Q: The target is a bacterial DUF2577 domain-containing protein.

Target sequence: MSTGWRLNCGEASLLSDYGDLLGVIKRSALEAMEASQPVRIYYGSVIGTEPLRILVDQRLTLGAAQVVLTRNVTDYEVRVTKDDEDGTTDTDTVIVHNALKIGENVILCRQQGGQKFVVLERMVGI

Starting binder: GPPRKVTPEEFLEAWREEGELFAWLDEDGEWVVSLEFDASEHPNYDLVETDEEAEAVFARMRAAQ

Co-folded model of the target and the binder:
């Protein structure tokens, strides 16, 4: 029978102190990792619009519930004011039709926690 | 690749090999990994792309044991 595996009383104390130190180091490392989580940029393609579906990095499919759209990737109103030659001011409402279309490429940013992505803007291809 | 169940150690090996993967809990509370994911069908997942993210998932897997 091998006796080389026995733990001495002093070694039991060192193992207890080592275990406590290891626990502190692990907790500190996890906290530093969370604090250092950088913002990351992603790229995607619109593969559906009703319902909205975006394929990110050719691996992750997002639905409408997983994204936050910026105004520039939606249909939105703009008020335009123009002075007439007779000095009167005229204000019109114009609809900018910028909703995402199938085949368009977008730039995204992942929210903290990894649950949602913000669609920052569409990219124009060459 | 197809989804597969993993232990915490198998998860770290898969992440080191692939450099990017998805991890989630299945219906039975077991950890699963894959290389592709459809979040519109299952919104609770982890996208693992960094050492920091992998260690966080590993810690959650170990805490559940």
């Amino acid at each position: 029978m091998s006796t080389g595996w026995r733990l001495n009383c002093g070694e039991a104390s060192l193992l207890s102190d080592y275990g406590d130190l290891l626990g502190v180091i692990k907790r500190s490392a996890l906290e530093a990792m969370e604090a250092s989580q950088p913002v990351r940029i992603y790229y995607g393609s619109v593969i559906g619009t009703e319902p909205l579906r975006i394929l990110v990095d050719q691996r992750l499919t997002l639905g409408a519930a997983q994204v936050v759209l910026t105004r520039n990737v939606t249909d939105y109103e703009v008020r335009v004011t123009k002075d007439d030659e007779d000095g009167t001011t005229d204000t019109d409402t114009v609809i900018v039709h910028n909703a995402l279309k199938i085949g368009e490429n977008v730039i995204l940013c992942r929210q903290q926690g990894g649950q949602k992505f913000v669609v920052l803007e569409r990219m124009v291809g060459i | 690749g197809p989804p597969r169940k993993v232990t915490p150690e198998e998860f770290l090996e898969a992440w080191r090999e692939e450099g990017e993967l998805f991890a989630w809990l299945d219906e039975d509370g077991e950890w699963v990994v894959s290389l592709e994911f459809d979040a519109s069908e299952h919104p609770n997942y982890d996208l693992v792309e960094t050492d920091e993210e992998a260690e966080a998932v590993f810690a959650r897997m170990r805490a559940a044991q």

A: The structures and outcomes discussed here are all computed predictions, plausible but unverified by measurement.

Q: Binder F22, in the first strand, rests against target R59 and L60. Is F22Y likely to harm binding?

A: Yes, likely very harmful. The mutant has no reliable placement on the target. Tyrosine adds only a hydroxyl, so the site may lack room or a partner for that polar group. The starting binder remains the working design.

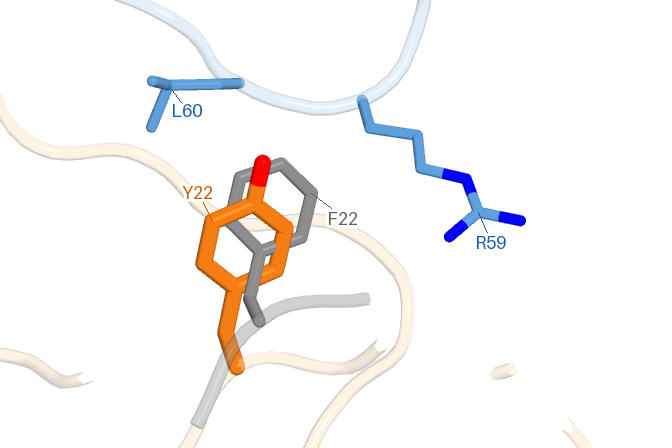
Binder F22Y beside target R59 and L60, with the old side chain gray, the new one orange and target residues blue. The close-ups each come from a single predicted structure, whose polar contacts are dashed; the text goes by what most predictions agree on, which may be fewer bonds.

Q: Binder loop residue A39 touches target Q66, and its backbone hydrogen-bonds to Q66 and the backbone of target T61. Is complex formation favoured or disfavoured by A39E?

A: Strongly disfavoured in the prediction, with no convincing bound arrangement. Where the backbones run this close, a long, charged side chain is probably hard to accommodate.

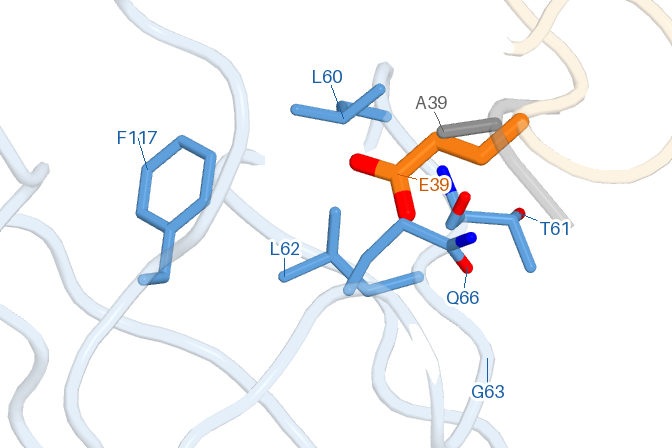
Binder A39E laid onto the earlier pose, near target T61, L62, G63 and Q66.

Q: F22L replaces the binder ring lying against target R59 and L60. Would you tag it better, worse or a tie?

A: Worse, as modelled. Leucine keeps target L60 but misses R59, and binder E20 and F37 lose backbone hydrogen bonds to R59. New contacts with target Q66 do not compensate. Together with F22Y, this suggests a need for a broad, wholly nonpolar ring.

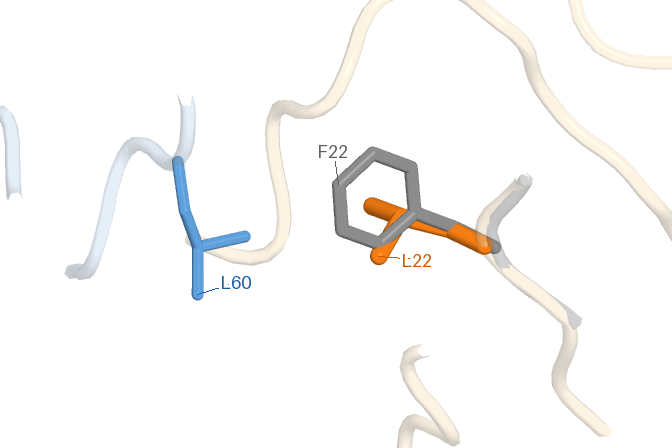
Binder F22L beside target L60, with the old binder laid onto the new pose.

Q: Binder loop residue D38 forms a salt bridge with target R53 and leans on T61. Tell me plainly whether D38H helps or harms binding.

A: It harms predicted binding greatly, leaving no dependable pose. Histidine is bulkier and mostly neutral, so it probably cannot replace the negative charge facing the arginine.

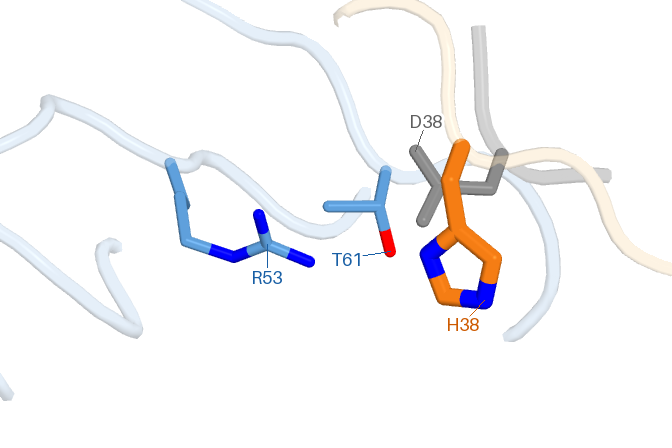
Binder D38H with target R53 and T61.

Q: Binder loop residue E49 lies against target R40, pairs with its charge and hydrogen-bonds to target Y42. Binder A59, in the second helix, has no stable target contact. Is E49Y+A59V likely to be harmful?

A: Yes, likely harmful. Y49 still touches R40, but the salt bridge and hydrogen bond disappear, and binder F22 loses target R59. The missing carboxylate is a plausible cause, though the substitutions cannot be judged separately.

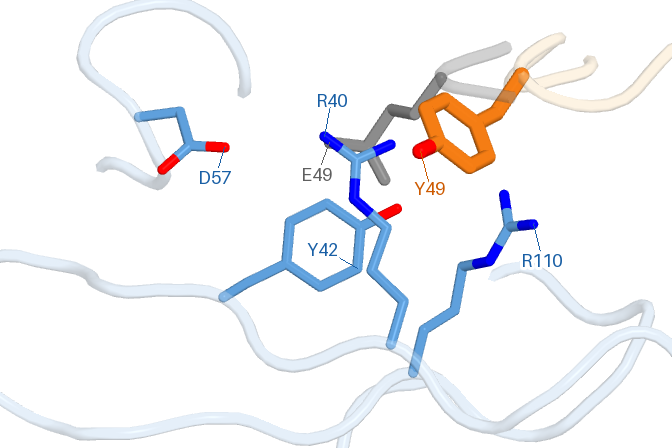
Binder E49Y among target R40, Y42, D57 and R110.

Q: Binder E30, in the second strand, makes no lasting contact with the target. Does E30D favour or disfavour the complex?

A: It favours the modelled complex, and this mutant becomes the working design. D30 also lacks a stable contact, while binder Y45 gains a hydrogen bond to the backbone of target Q115. The effect may be indirect; the contacts at position 30 do not explain it.

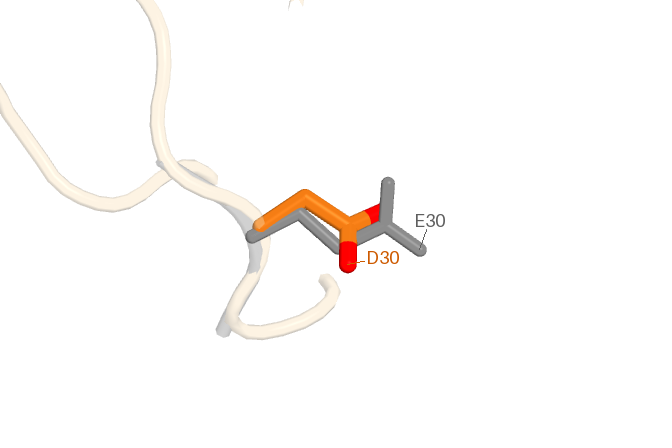
Binder E30D, with the old binder laid onto the new pose and no target residue close enough to draw.

Q: Binder loop residue E36 rests on target R59, while binder E52, in the second helix, grazes target E34 and A35. Is E36S+E52A better, worse or a tie?

A: Worse, by prediction. S36 retains R59 and A52 settles against target E31 and E34, but binder Y45 loses target Q115 and binder L47 loses its backbone hydrogen bond to target R110. The new helix contacts may come at their expense, though neither substitution can be singled out.

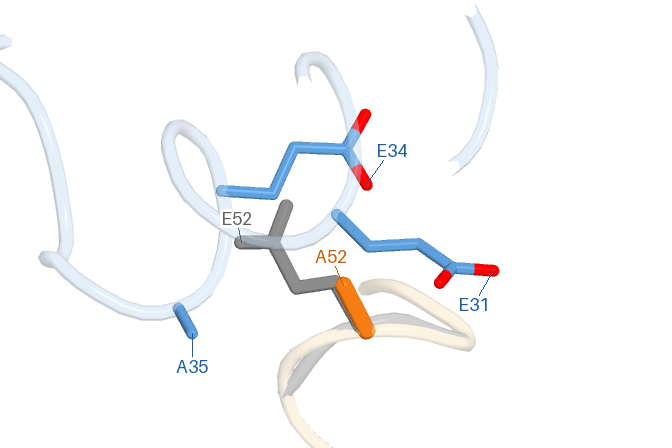
Binder E52A near target E31, E34 and A35, with the old binder laid onto the new pose.

Q: In the binder's second helix, E53 makes a salt bridge with target R110. Put plainly, does E53P help or harm?

A: It harms predicted binding severely. P53 only brushes target A12, and the binder shifts toward target L7 and C9, giving up contacts with target R59. Proline removes the charge and a backbone hydrogen-bond donor, and either loss could matter.

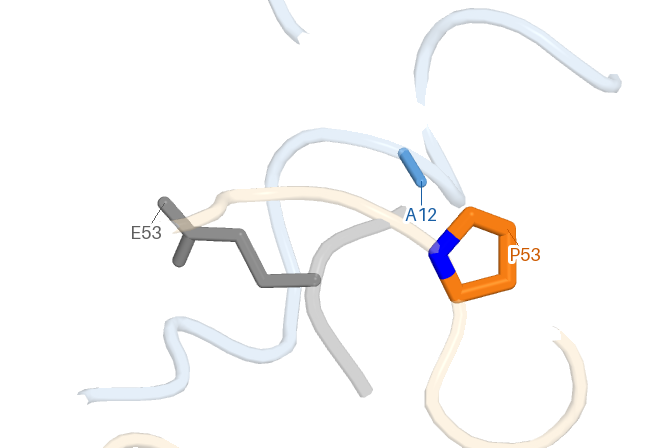
Binder E53P near target A12, with the old binder laid onto the new pose.

Q: Binder loop residues F37 and Y45 both touch target L60. F37 also pairs with the backbone of target R59 and T61, while Y45 touches target Q115 and hydrogen-bonds to its backbone. Is F37Y+Y45F likely to hurt binding?

A: No, likely beneficial, and both substitutions join E30D in the working design. Y37 preserves the old contacts, while F45 lies against L60 and Q115 without the hydrogen bond. Position 45 may prefer a nonpolar ring, but this mutant alone cannot assign the credit.

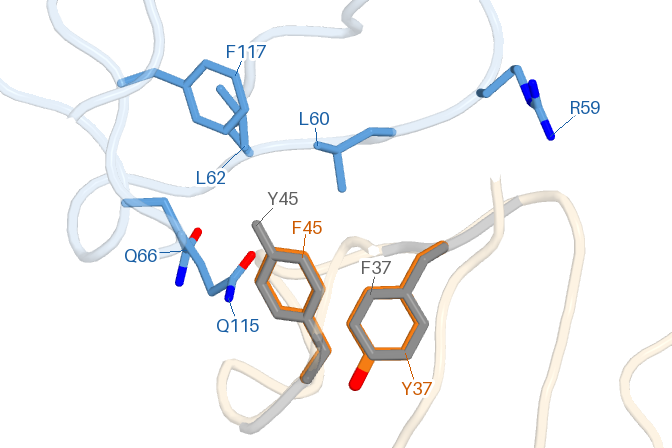
Binder F37Y+Y45F with target R59, L60, L62, Q66, Q115 and F117.

Q: F45Y restores the hydroxyl on the binder ring touching target L60 and Q115, leaving Y37 in place. Is complex formation favoured or disfavoured?

A: Disfavoured, as computed, so F45 stays. Y45 keeps both neighbours and makes a backbone hydrogen bond to Q115, but binder L47 loses its own bond to Q115, and binder E20 loses its salt bridge with target R59. Accommodating the hydroxyl may disturb other contacts. This isolates a benefit of F45 alongside Y37, while the value of F37Y remains unclear.

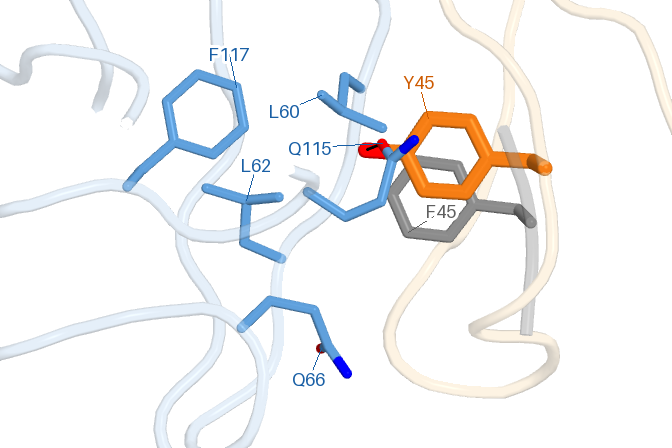
Binder F45Y among target L60, L62, Q66, Q115 and F117.

Q: Binder loop residue E20 forms salt bridges with target R40 and R59, plus a backbone hydrogen bond to R59. How would you tag E20D: better, worse or tie?

A: A predicted tie, so E20 is kept. Aspartate holds the R40 bridge and the backbone bond but drops the R59 bridge. The shorter acid apparently preserves enough of the interaction.

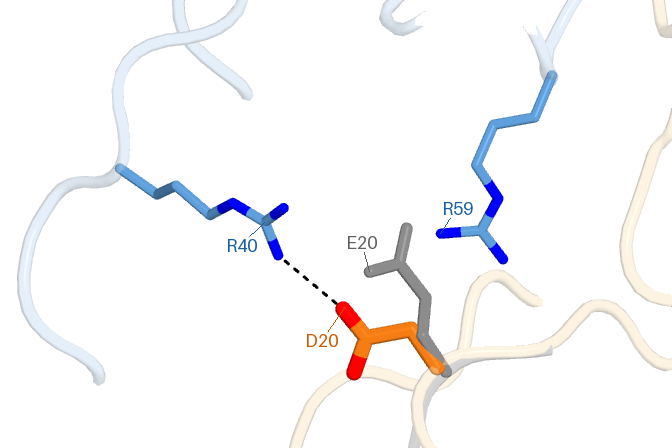
Binder E20D with target R40 and R59.

Q: Binder loop residue S40 hydrogen-bonds to target R53 and pairs with the backbone of target T61. Does S40E help or harm binding?

A: It is expected to harm it badly, and no trustworthy pose emerges. An acid near arginine might seem attractive, but glutamate is probably too long for this closely fitted loop, as at binder position 39.

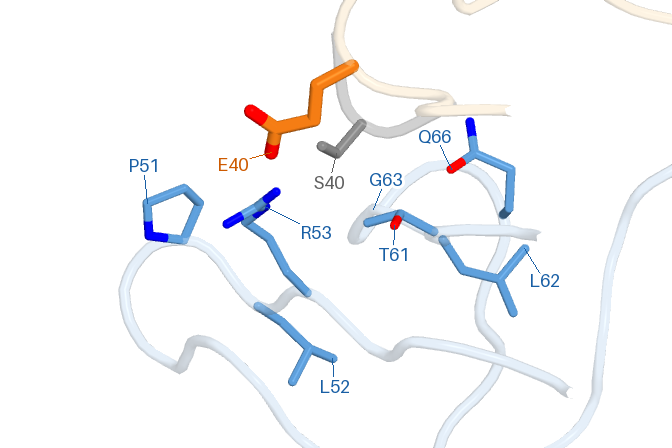
Binder S40E laid onto the earlier pose, near target R53, T61, G63 and Q66.

Q: E53G removes the binder helix side chain that pairs with target R110. Is that likely to be harmful?

A: Yes, likely very harmful. G53 scarcely reaches target E34, and binder L47 loses its hold on target R110 and Q115, although binder E52 gains contact with target E31 and E34. Glycine and proline both remove the acid and can unsettle a helix, so charge and shape remain possible explanations.

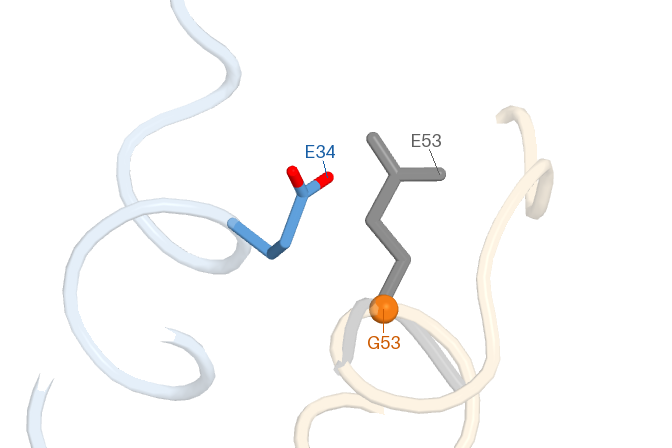
Binder E53G near target E34, with the old binder laid onto the new pose.

Q: Binder F45 sits against target L60 and Q115. Is the complex favoured or disfavoured by F45M?

A: Heavily disfavoured in the prediction, which gives no settled binding arrangement. Methionine is nonpolar but flexible, and it fares worse than tyrosine, suggesting that a flat, rigid ring matters here.

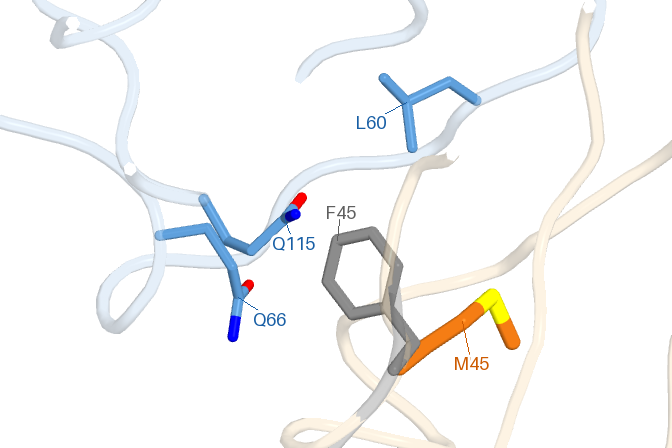
Binder F45M with target L60, Q66 and Q115.

Q: Binder Y37 covers target L60 and pairs with the backbone of target R59 and T61. Better, worse or tie for Y37S?

A: Far worse, as modelled, and the binder cannot be placed with confidence. Serine could make the same backbone bonds in principle, so the ring probably supplies packing that holds the loop in position.

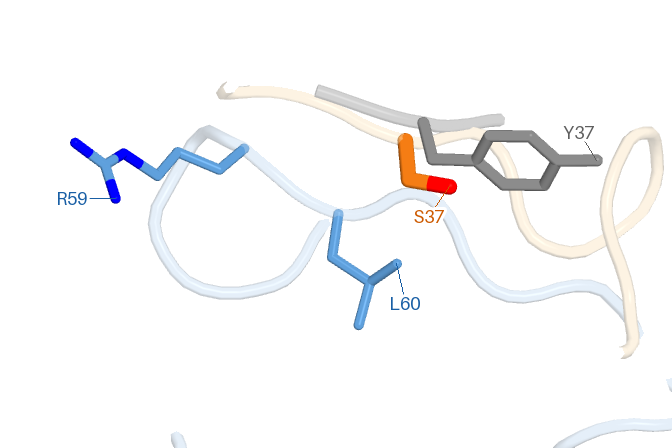
Binder Y37S beside target R59 and L60.

Q: Binder L47, in the third strand, presses against target R110 and makes backbone hydrogen bonds to target R110 and Q115. In plain terms, does L47S help or harm?

A: It harms predicted binding greatly. S47 has no persistent target contact, and binder F45 loses Q115. Leucine against the arginine's hydrocarbon stem likely steadies this stretch of backbone.

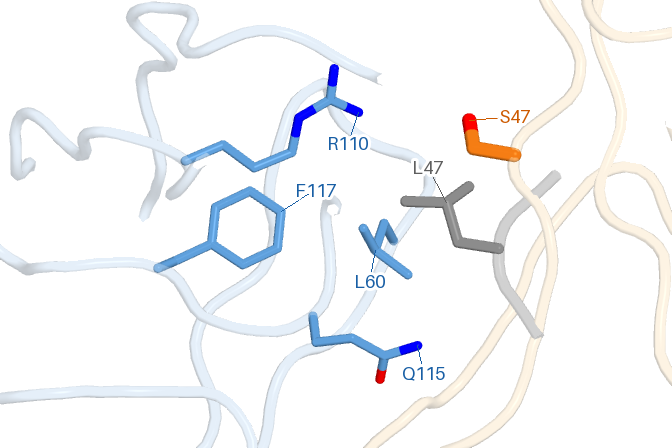
Binder L47S with target L60, R110, Q115 and F117.

Q: Binder E36 touches target R59, and binder E52 now hydrogen-bonds to target Q37. Is E36Q+E52K likely to harm binding?

A: No, likely neutral, so the working design is unchanged. Q36 still touches R59, K52 has no stable contact, and binder A39 gains a backbone hydrogen bond to target Q66. Neither acid appears essential, although opposing effects could cancel.

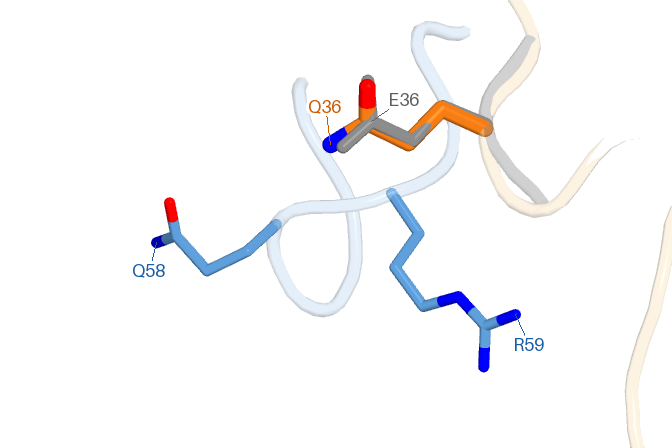
Binder E36Q beside target Q58 and R59.

Q: Which design is best overall?

A: The one carrying E30D+F37Y+Y45F. It is predicted to bind far better than the starting binder, and its interface is modelled with confidence.

Final binder: GPPRKVTPEEFLEAWREEGELFAWLDEDGDWVVSLEYDASEHPNFDLVETDEEAEAVFARMRAAQ

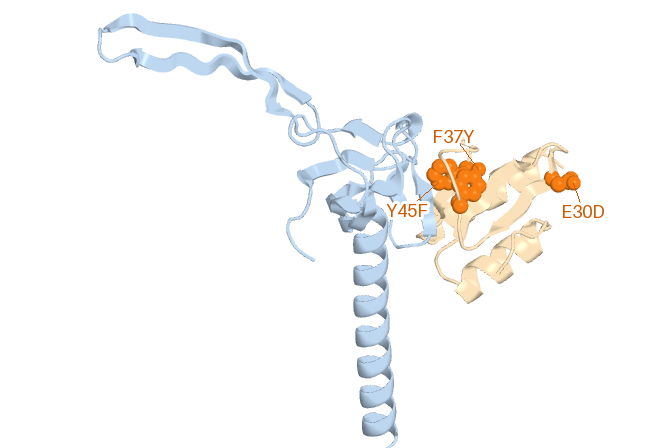
The final complex, with the target pale blue, the binder pale orange and the side chains changed by E30D+F37Y+Y45F as orange spheres.

Q: What does this target want from a binder?

A: The predictions favour a binder loop, at positions 37 to 40, that pairs with the target backbone at R59 and T61, with aromatic rings gathered around target L60. Phenylalanine does best of the residues tried at binder positions 22 and 45, while 37 accepts phenylalanine or tyrosine. Leucine at binder 47 supports the contacts with target R110 and Q115.

Around that core, they favour acids facing the target's arginines: binder D38 with R53, E49 with R40 and R110, E53 with R110, and either glutamate or aspartate at 20 with R40. Binder positions 39 and 40 appear to need small side chains, and aspartate is preferred at 30 for reasons that remain unclear.

They argue against glutamate at binder 39 or 40, an added hydroxyl at 22 or 45, non-aromatic replacements for the rings around target L60, and the loss of the acid at binder 38. Serine at binder 47 and proline or glycine at 53 are also best avoided.